A phenylalanine on one strand of the Brucella acyl-CoA thioesterase is the landmark of our target site, which spans strands, helices and loops. Every structure and binding effect described here is computed, and none has been measured.

The target: MSVPTETSLNSDYNFLEMVFPDRANHYGTLYAGNALEILTRAAFATASIYTAKPVVMAEVLKVKFHSPVAVGTILEITANILNASRRSVTVGVSITNQNSENAAPVITGRFRMVAVDSAAHPTDVQKSLNMTCGKEICS

The starting design, a 73-residue minibinder: MAKIENLTPEMKKLKREMLKIIRDWDKKIDNGKYTPERFRKFLKKHGKVQSKFLDLLKEALDKILNLEYIDNN

That phenylalanine is the target's F65. The binder meets the site with two helices and its N-terminal loop. Each round mutates the binder and compares the result with the working design, the best so far.

## Round 1: position 62

Is it true that D to N at position 62 leaves binding unaffected?

Prediction: Yes, essentially. On the second helix, D62 hydrogen-bonds to the backbone of target A32, whereas N62 only grazes that residue. The binder's K58 also loses its salt bridge to target E37, while its L61 gains contact with target V63, perhaps compensating. We keep the starting design.

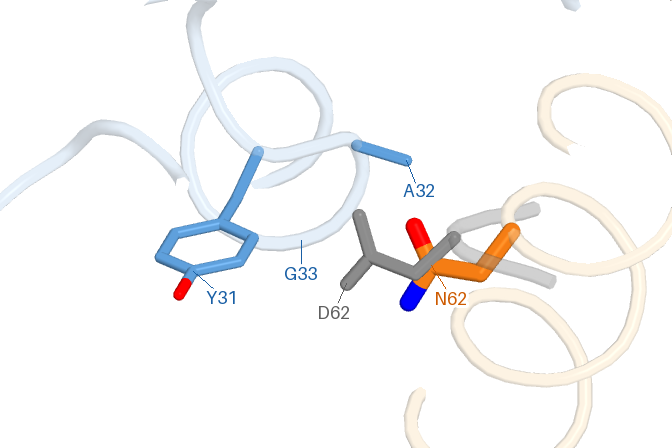
D to N at position 62 near target Y31, A32 and G33, with the old side chain gray, the new one orange and the target's residues blue. Each close-up shows one of several predicted models, with close polar atoms joined by dashes; the text counts only contacts that most of the models share.

## Round 2: positions 39 and 69

How would you characterise F to D at position 39 with Y to N at position 69?

Prediction: Very unfavourable. These second-helix rings rest against the target, F39 on V116 and S118, Y69 on T29 and P68. Small polar replacements plausibly give up that packing, but the variant has no reliable pose, and we cannot apportion blame. We discard it.

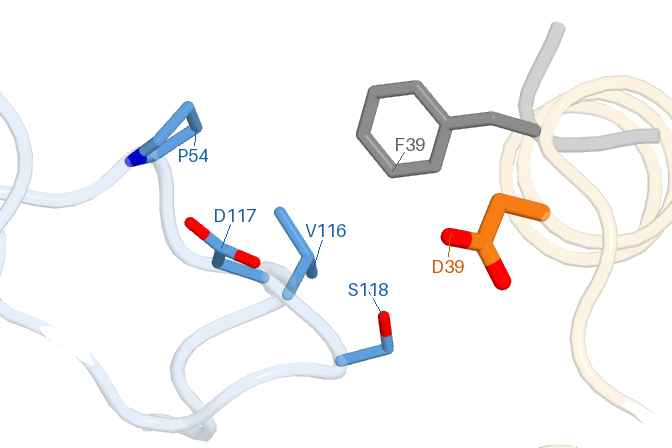
F to D at position 39, with target P54, V116, D117 and S118.

## Round 3: positions 18 and 70

Does M to F at position 18 with I to V at position 70 gain or lose affinity?

Prediction: It loses a great deal, and we drop it. M18, on the first helix, only brushes target M57 and A58, as I70, on the second, brushes target Y27. Such faint contacts do not explain why the variant finds no convincing placement.

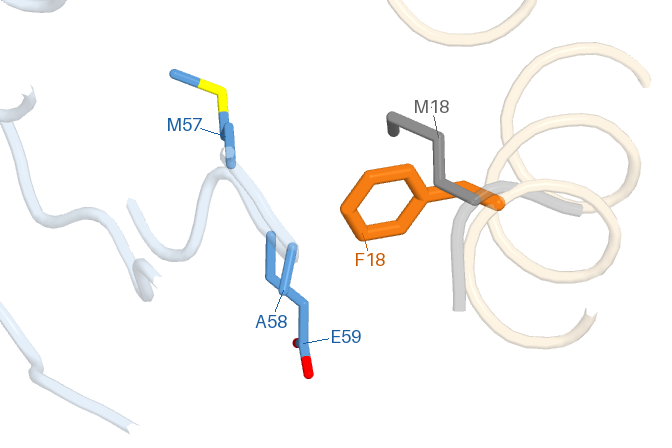
M to F at position 18, overlaid on the earlier pose beside target M57, A58 and E59.

## Round 4: position 58

What does K to Y at position 58 do to recognition of the target?

Prediction: Recognition suffers badly. K58, on the second helix, lies against target G33 and pairs with E37. That salt bridge vanished harmlessly in round 1, so the trouble may be fitting a rigid ring here, though no dependable pose confirms it. The lysine stays.

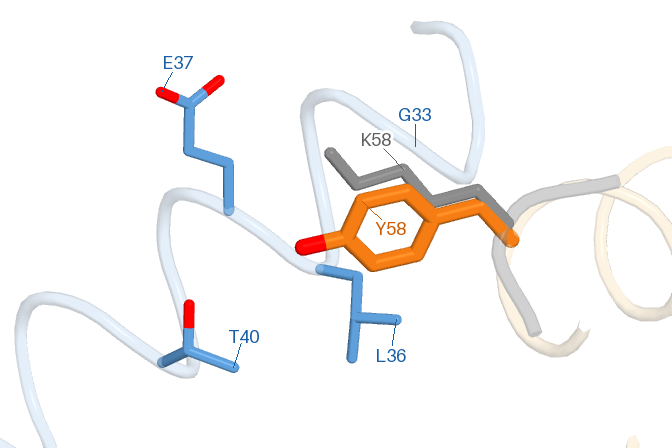
K to Y at position 58, with target G33, L36, E37 and T40.

## Round 5: position 42

Is F to M at position 42 positive, negative or null for affinity?

Prediction: Null, most likely. F42, on the second helix, covers target V56 and V116; methionine, still hydrophobic, retains only V116. The salt bridge from binder K58 goes too, but new packing on target P54, F44 and T40 may offset these losses. We keep phenylalanine.

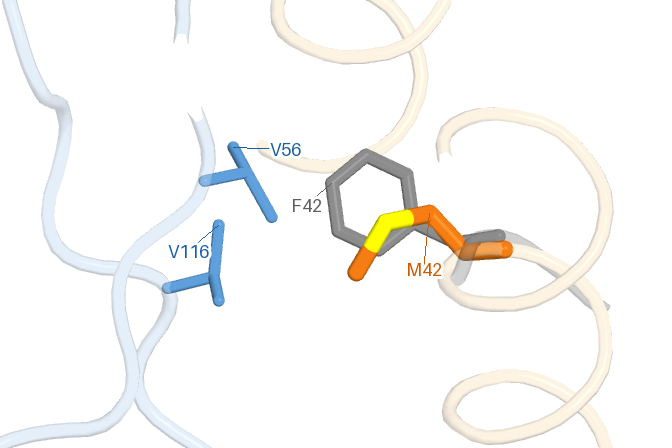
F to M at position 42, with target V56 and V116.

## Round 6: position 70

Does I to Y at position 70 weaken binding?

Prediction: No, it strengthens it. Where isoleucine hardly reaches target Y27, tyrosine packs against Y27 and T29 and hydrogen-bonds to T29. A longer aromatic side chain with a polar tip seems to suit this loop. Elsewhere, the binder gains hydrogen bonds to the backbone of target V63 and V116 and loses contacts with S118. This becomes the working design.

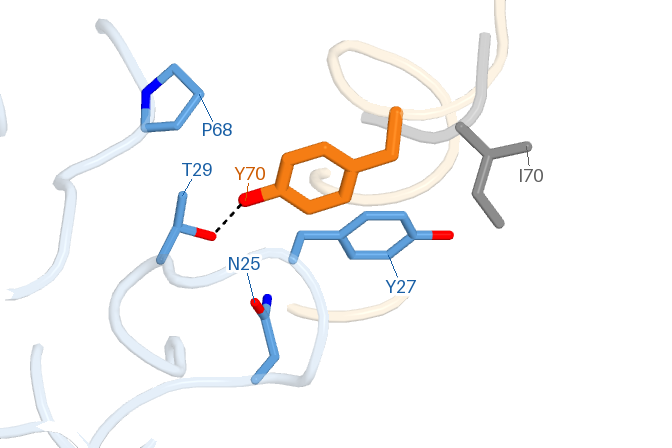
I to Y at position 70, with target N25, Y27, T29 and P68.

## Round 7: positions 34, 46 and 58

Is binding unaffected by Y to W at position 34, H to Y at position 46 and K to F at position 58?

Prediction: No, it drops sharply. Y34, in the loop between the helices, now has no lasting target contact. H46, on the second helix, packs on target V56 and hydrogen-bonds to the M57 backbone, while K58 touches target G33. A ring at 58 echoes round 4, but any of the three could be why no clear pose emerges. None is kept.

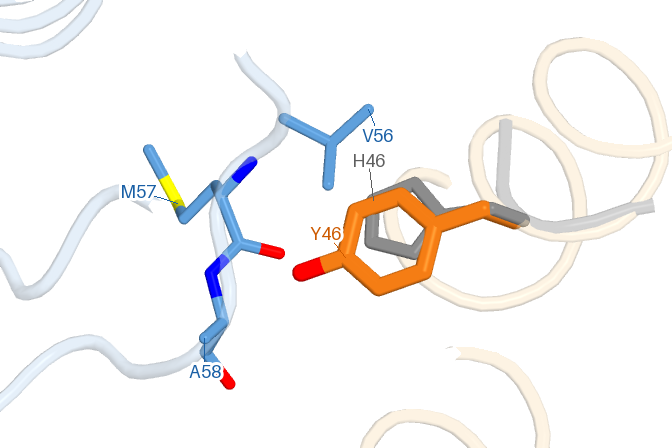
H to Y at position 46, overlaid on the earlier pose beside target V56, M57 and A58.

## Round 8: positions 50 and 65

How would you describe the effect of Q to I at position 50 with L to W at position 65?

Prediction: Strongly unfavourable. On the second helix, Q50 skims target F44 and M57, and L65 nestles against target A32 and F65. Tryptophan may be too large there, but it is not tested alone, and the variant's placement is uncertain. We set both aside.

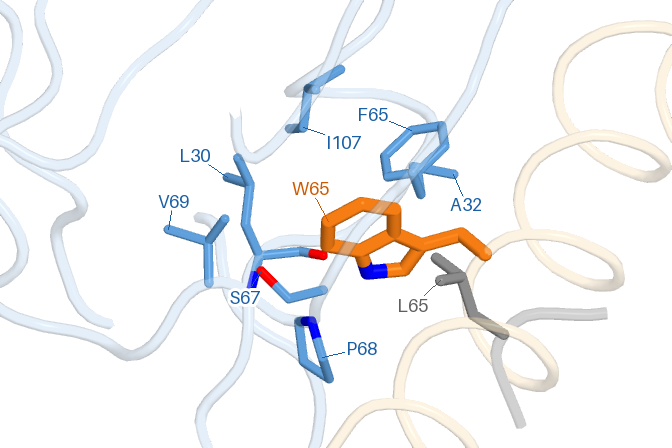
L to W at position 65, overlaid on the earlier pose near target A32, F65, S67 and P68.

## Round 9: position 53

Does the variant with F to M at position 53 gain or lose affinity?

Prediction: It loses heavily. F53, on the second helix, packs against target V60, while methionine holds no steady contact. Packing on target E59, L36 and A32 also disappears, suggesting that the broad, rigid ring helps seat the whole binder. The phenylalanine stays.

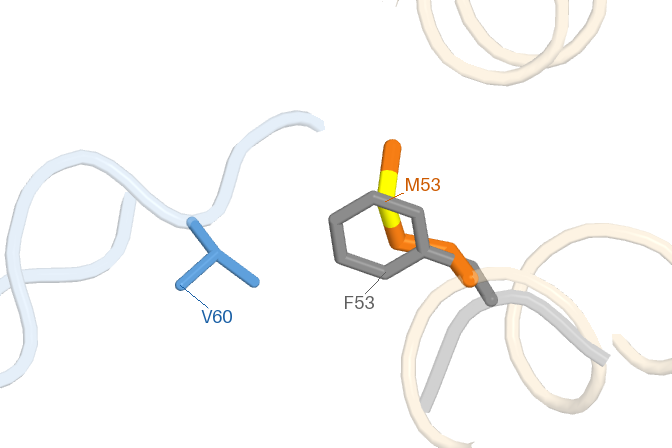
F to M at position 53, with target V60.

## Round 10: positions 29 and 57

How do I to M at position 29 and L to Y at position 57 affect recognition?

Prediction: Recognition improves. On the first helix, M29 adds target D117 to the S118 contact that isoleucine makes. On the second, Y57 keeps leucine's contacts with target L36 and V60 and extends to V63. Longer reach may help at either position, outweighing a few contacts lost elsewhere. Both enter the working design.

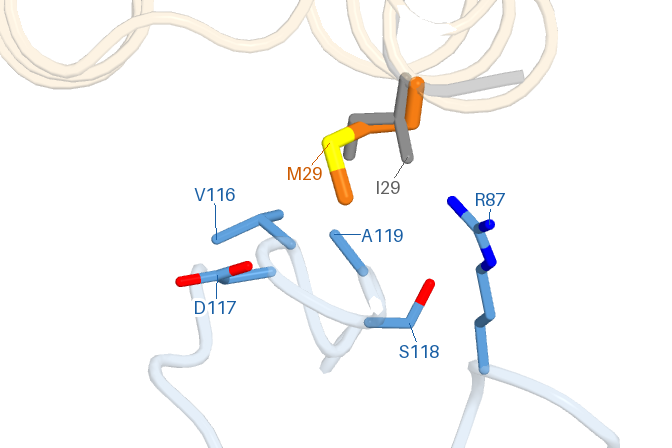
I to M at position 29, with target R87, V116, D117, S118 and A119.

## Round 11: positions 26, 42 and 43

How would you rate D to N at position 26, F to I at position 42 and L to Q at position 43 together?

Prediction: Strongly negative, most likely. D26, on the first helix, forms a salt bridge with target R87, which neutral asparagine cannot do. F42 covers target V56 and V116, and its neighbour L43 grazes V56. Lost charge or poorer hydrophobic cover could each explain the lack of a credible pose. We reject all three.

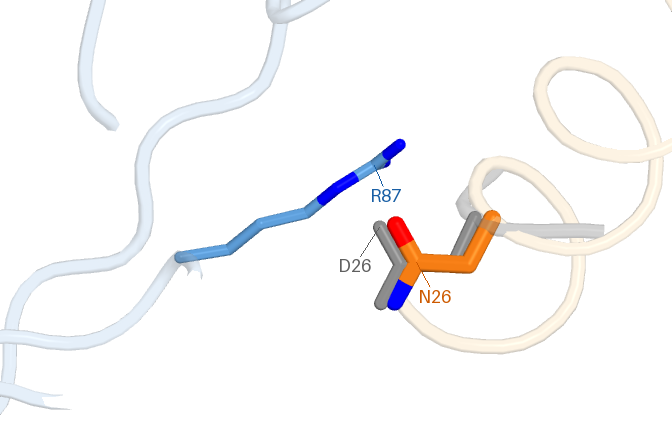
D to N at position 26, overlaid on the earlier pose beside target R87.

## Round 12: positions 42, 43 and 58

Do F to M at position 42, L to G at position 43 and K to Q at position 58 weaken binding?

Prediction: Yes, severely, and no trustworthy pose remains. The original residues touch target V56, V116 and G33. Methionine at 42 was tolerated in round 5, so suspicion leans toward glycine, which tends to destabilise helices, or the loss of K58. The working design stands.

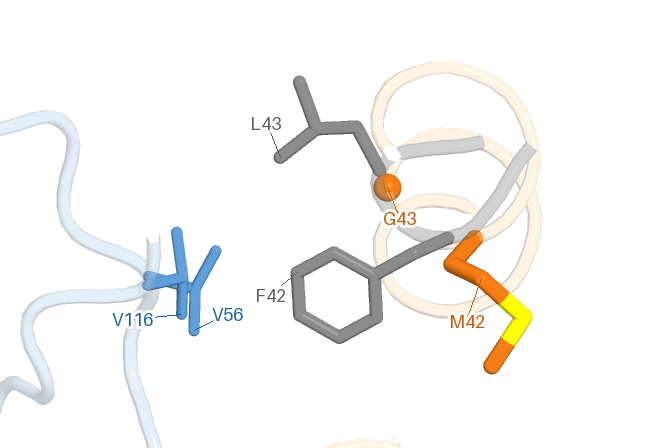
F to M at position 42 and L to G at position 43, overlaid on the earlier pose beside target V56 and V116.

## Round 13: positions 39 and 62

Is it true that F to Y at position 39 with D to N at position 62 leaves binding unaffected?

Prediction: Yes, essentially. Y39 stays on target V116, trading P54 and D117 for S118. N62 this time preserves both the packing and the backbone hydrogen bond to target A32. Similar chemistry appears to do a similar job, and we adopt neither mutation.

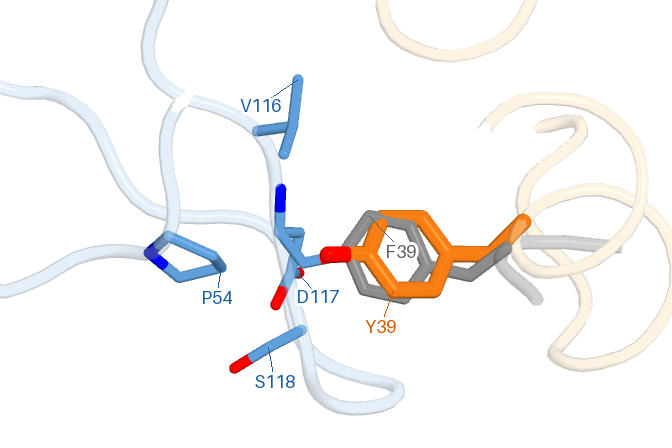
F to Y at position 39, with target P54, V116, D117 and S118.

## Round 14: position 43

How would you characterise L to M at position 43?

Prediction: Neutral. Methionine turns leucine's glancing touch on target V56 into real packing, and binder D30 gains a salt bridge with target R86. The contacts do not reveal why these additions bring no benefit. Leucine stays.

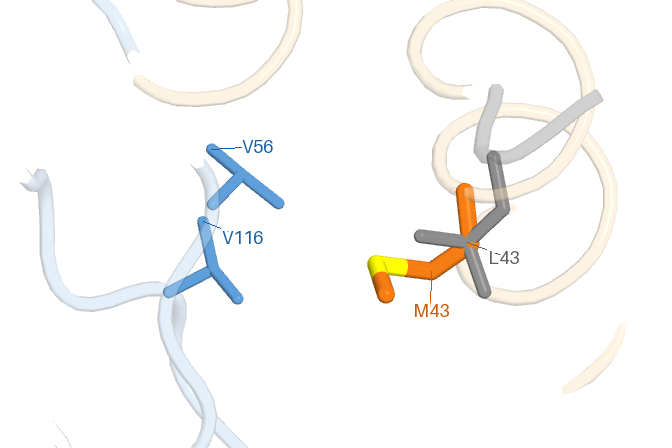
L to M at position 43, with target V56 and V116.

## Round 15: positions 34, 62 and 65

Do Y to A at position 34, D to N at position 62 and L to V at position 65 gain or lose affinity?

Prediction: They gain affinity. A34 lightly touches target S118, A119 and A120, where tyrosine has no stable contact. N62 hydrogen-bonds to the backbone of target G33 as well as A32, and the smaller V65 still packs on target A32 and F65. The first helix also gains contacts with target V114, R86 and R87. Less bulk may let the binder settle better, though no single mutation can be credited. All three join the working design.

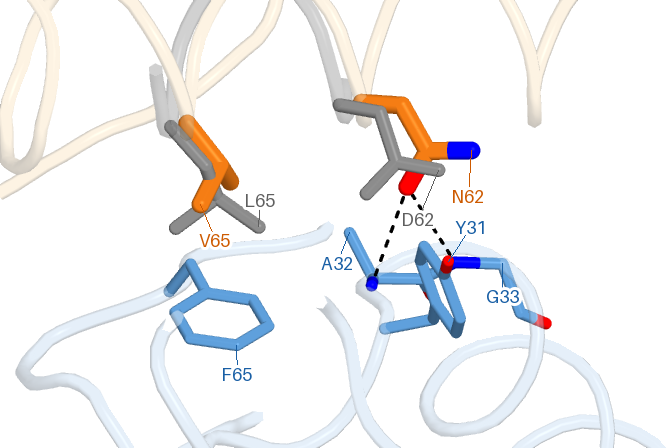
D to N at position 62 and L to V at position 65, with target Y31, A32, G33 and F65.

## Round 16: positions 15, 26 and 53

What happens to recognition with K to Q at position 15, D to N at position 26 and F to L at position 53?

Prediction: It suffers greatly. On the first helix, Q15 and N26 still touch target E59 and R87, but both salt bridges are gone, and Q15's new hydrogen bond to the target A58 backbone does not rescue the variant. L53 loses target V60, as methionine did in round 9, and binder Y57 slips off target L36 and V63. Charge and packing may both contribute. We keep none of these mutations.

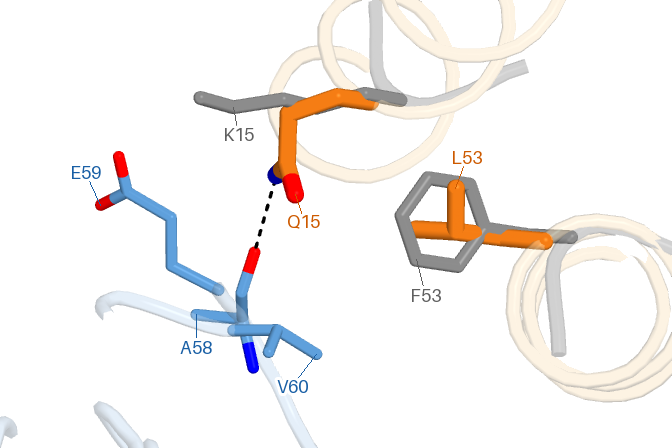
K to Q at position 15 and F to L at position 53, with target A58, E59 and V60.

## What the target wants

The best design comes from round 15 and is predicted to bind far better than the start. It carries M29, A34, Y57, N62, V65 and Y70.

Its sequence: MAKIENLTPEMKKLKREMLKIIRDWDKKMDNGKATPERFRKFLKKHGKVQSKFLDLYKEALNKIVNLEYYDNN

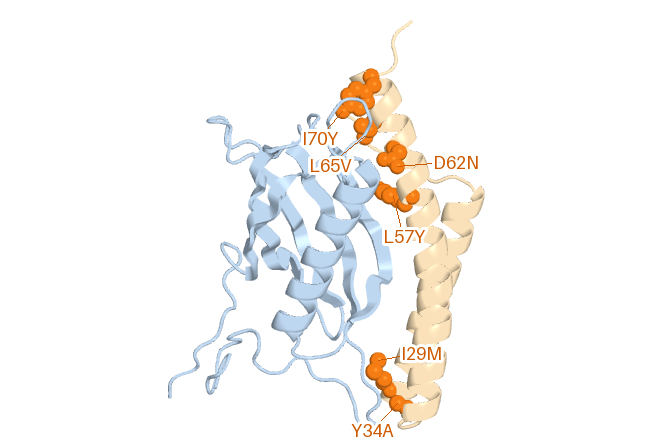
The final complex, with the target pale blue, the binder pale orange and the side chains that differ from the start as orange spheres.

The predictions favor aromatic residues along the binder's second helix: F53 on target V60, and Y70 packing and hydrogen-bonding at the target's Y27 and T29 loop, each supported by a single mutation. Y57 over target L36, V60 and V63 and M29 near target V116 are favored as a pair. Around target V56 and V116, hydrophobic cover seems sufficient, with F or Y at binder position 39, F or M at 42, and L or M at 43.

Near target A32, the models favor a compact hydrophobic residue at binder position 65 and a small hydrogen-bonding one at 62, with A34 in the connecting loop. They also support keeping binder K15 opposite target E59, D26 and D30 opposite R86 and R87, and H46 against the M57 backbone, although none is tested alone.

The clearest things to avoid are losing the ring at binder position 53 and placing one at 58. More tentatively, the predictions disfavor tryptophan at 65, glycine at 43, small polar residues at 39 and 69, and neutralising the charges at 15 and 26.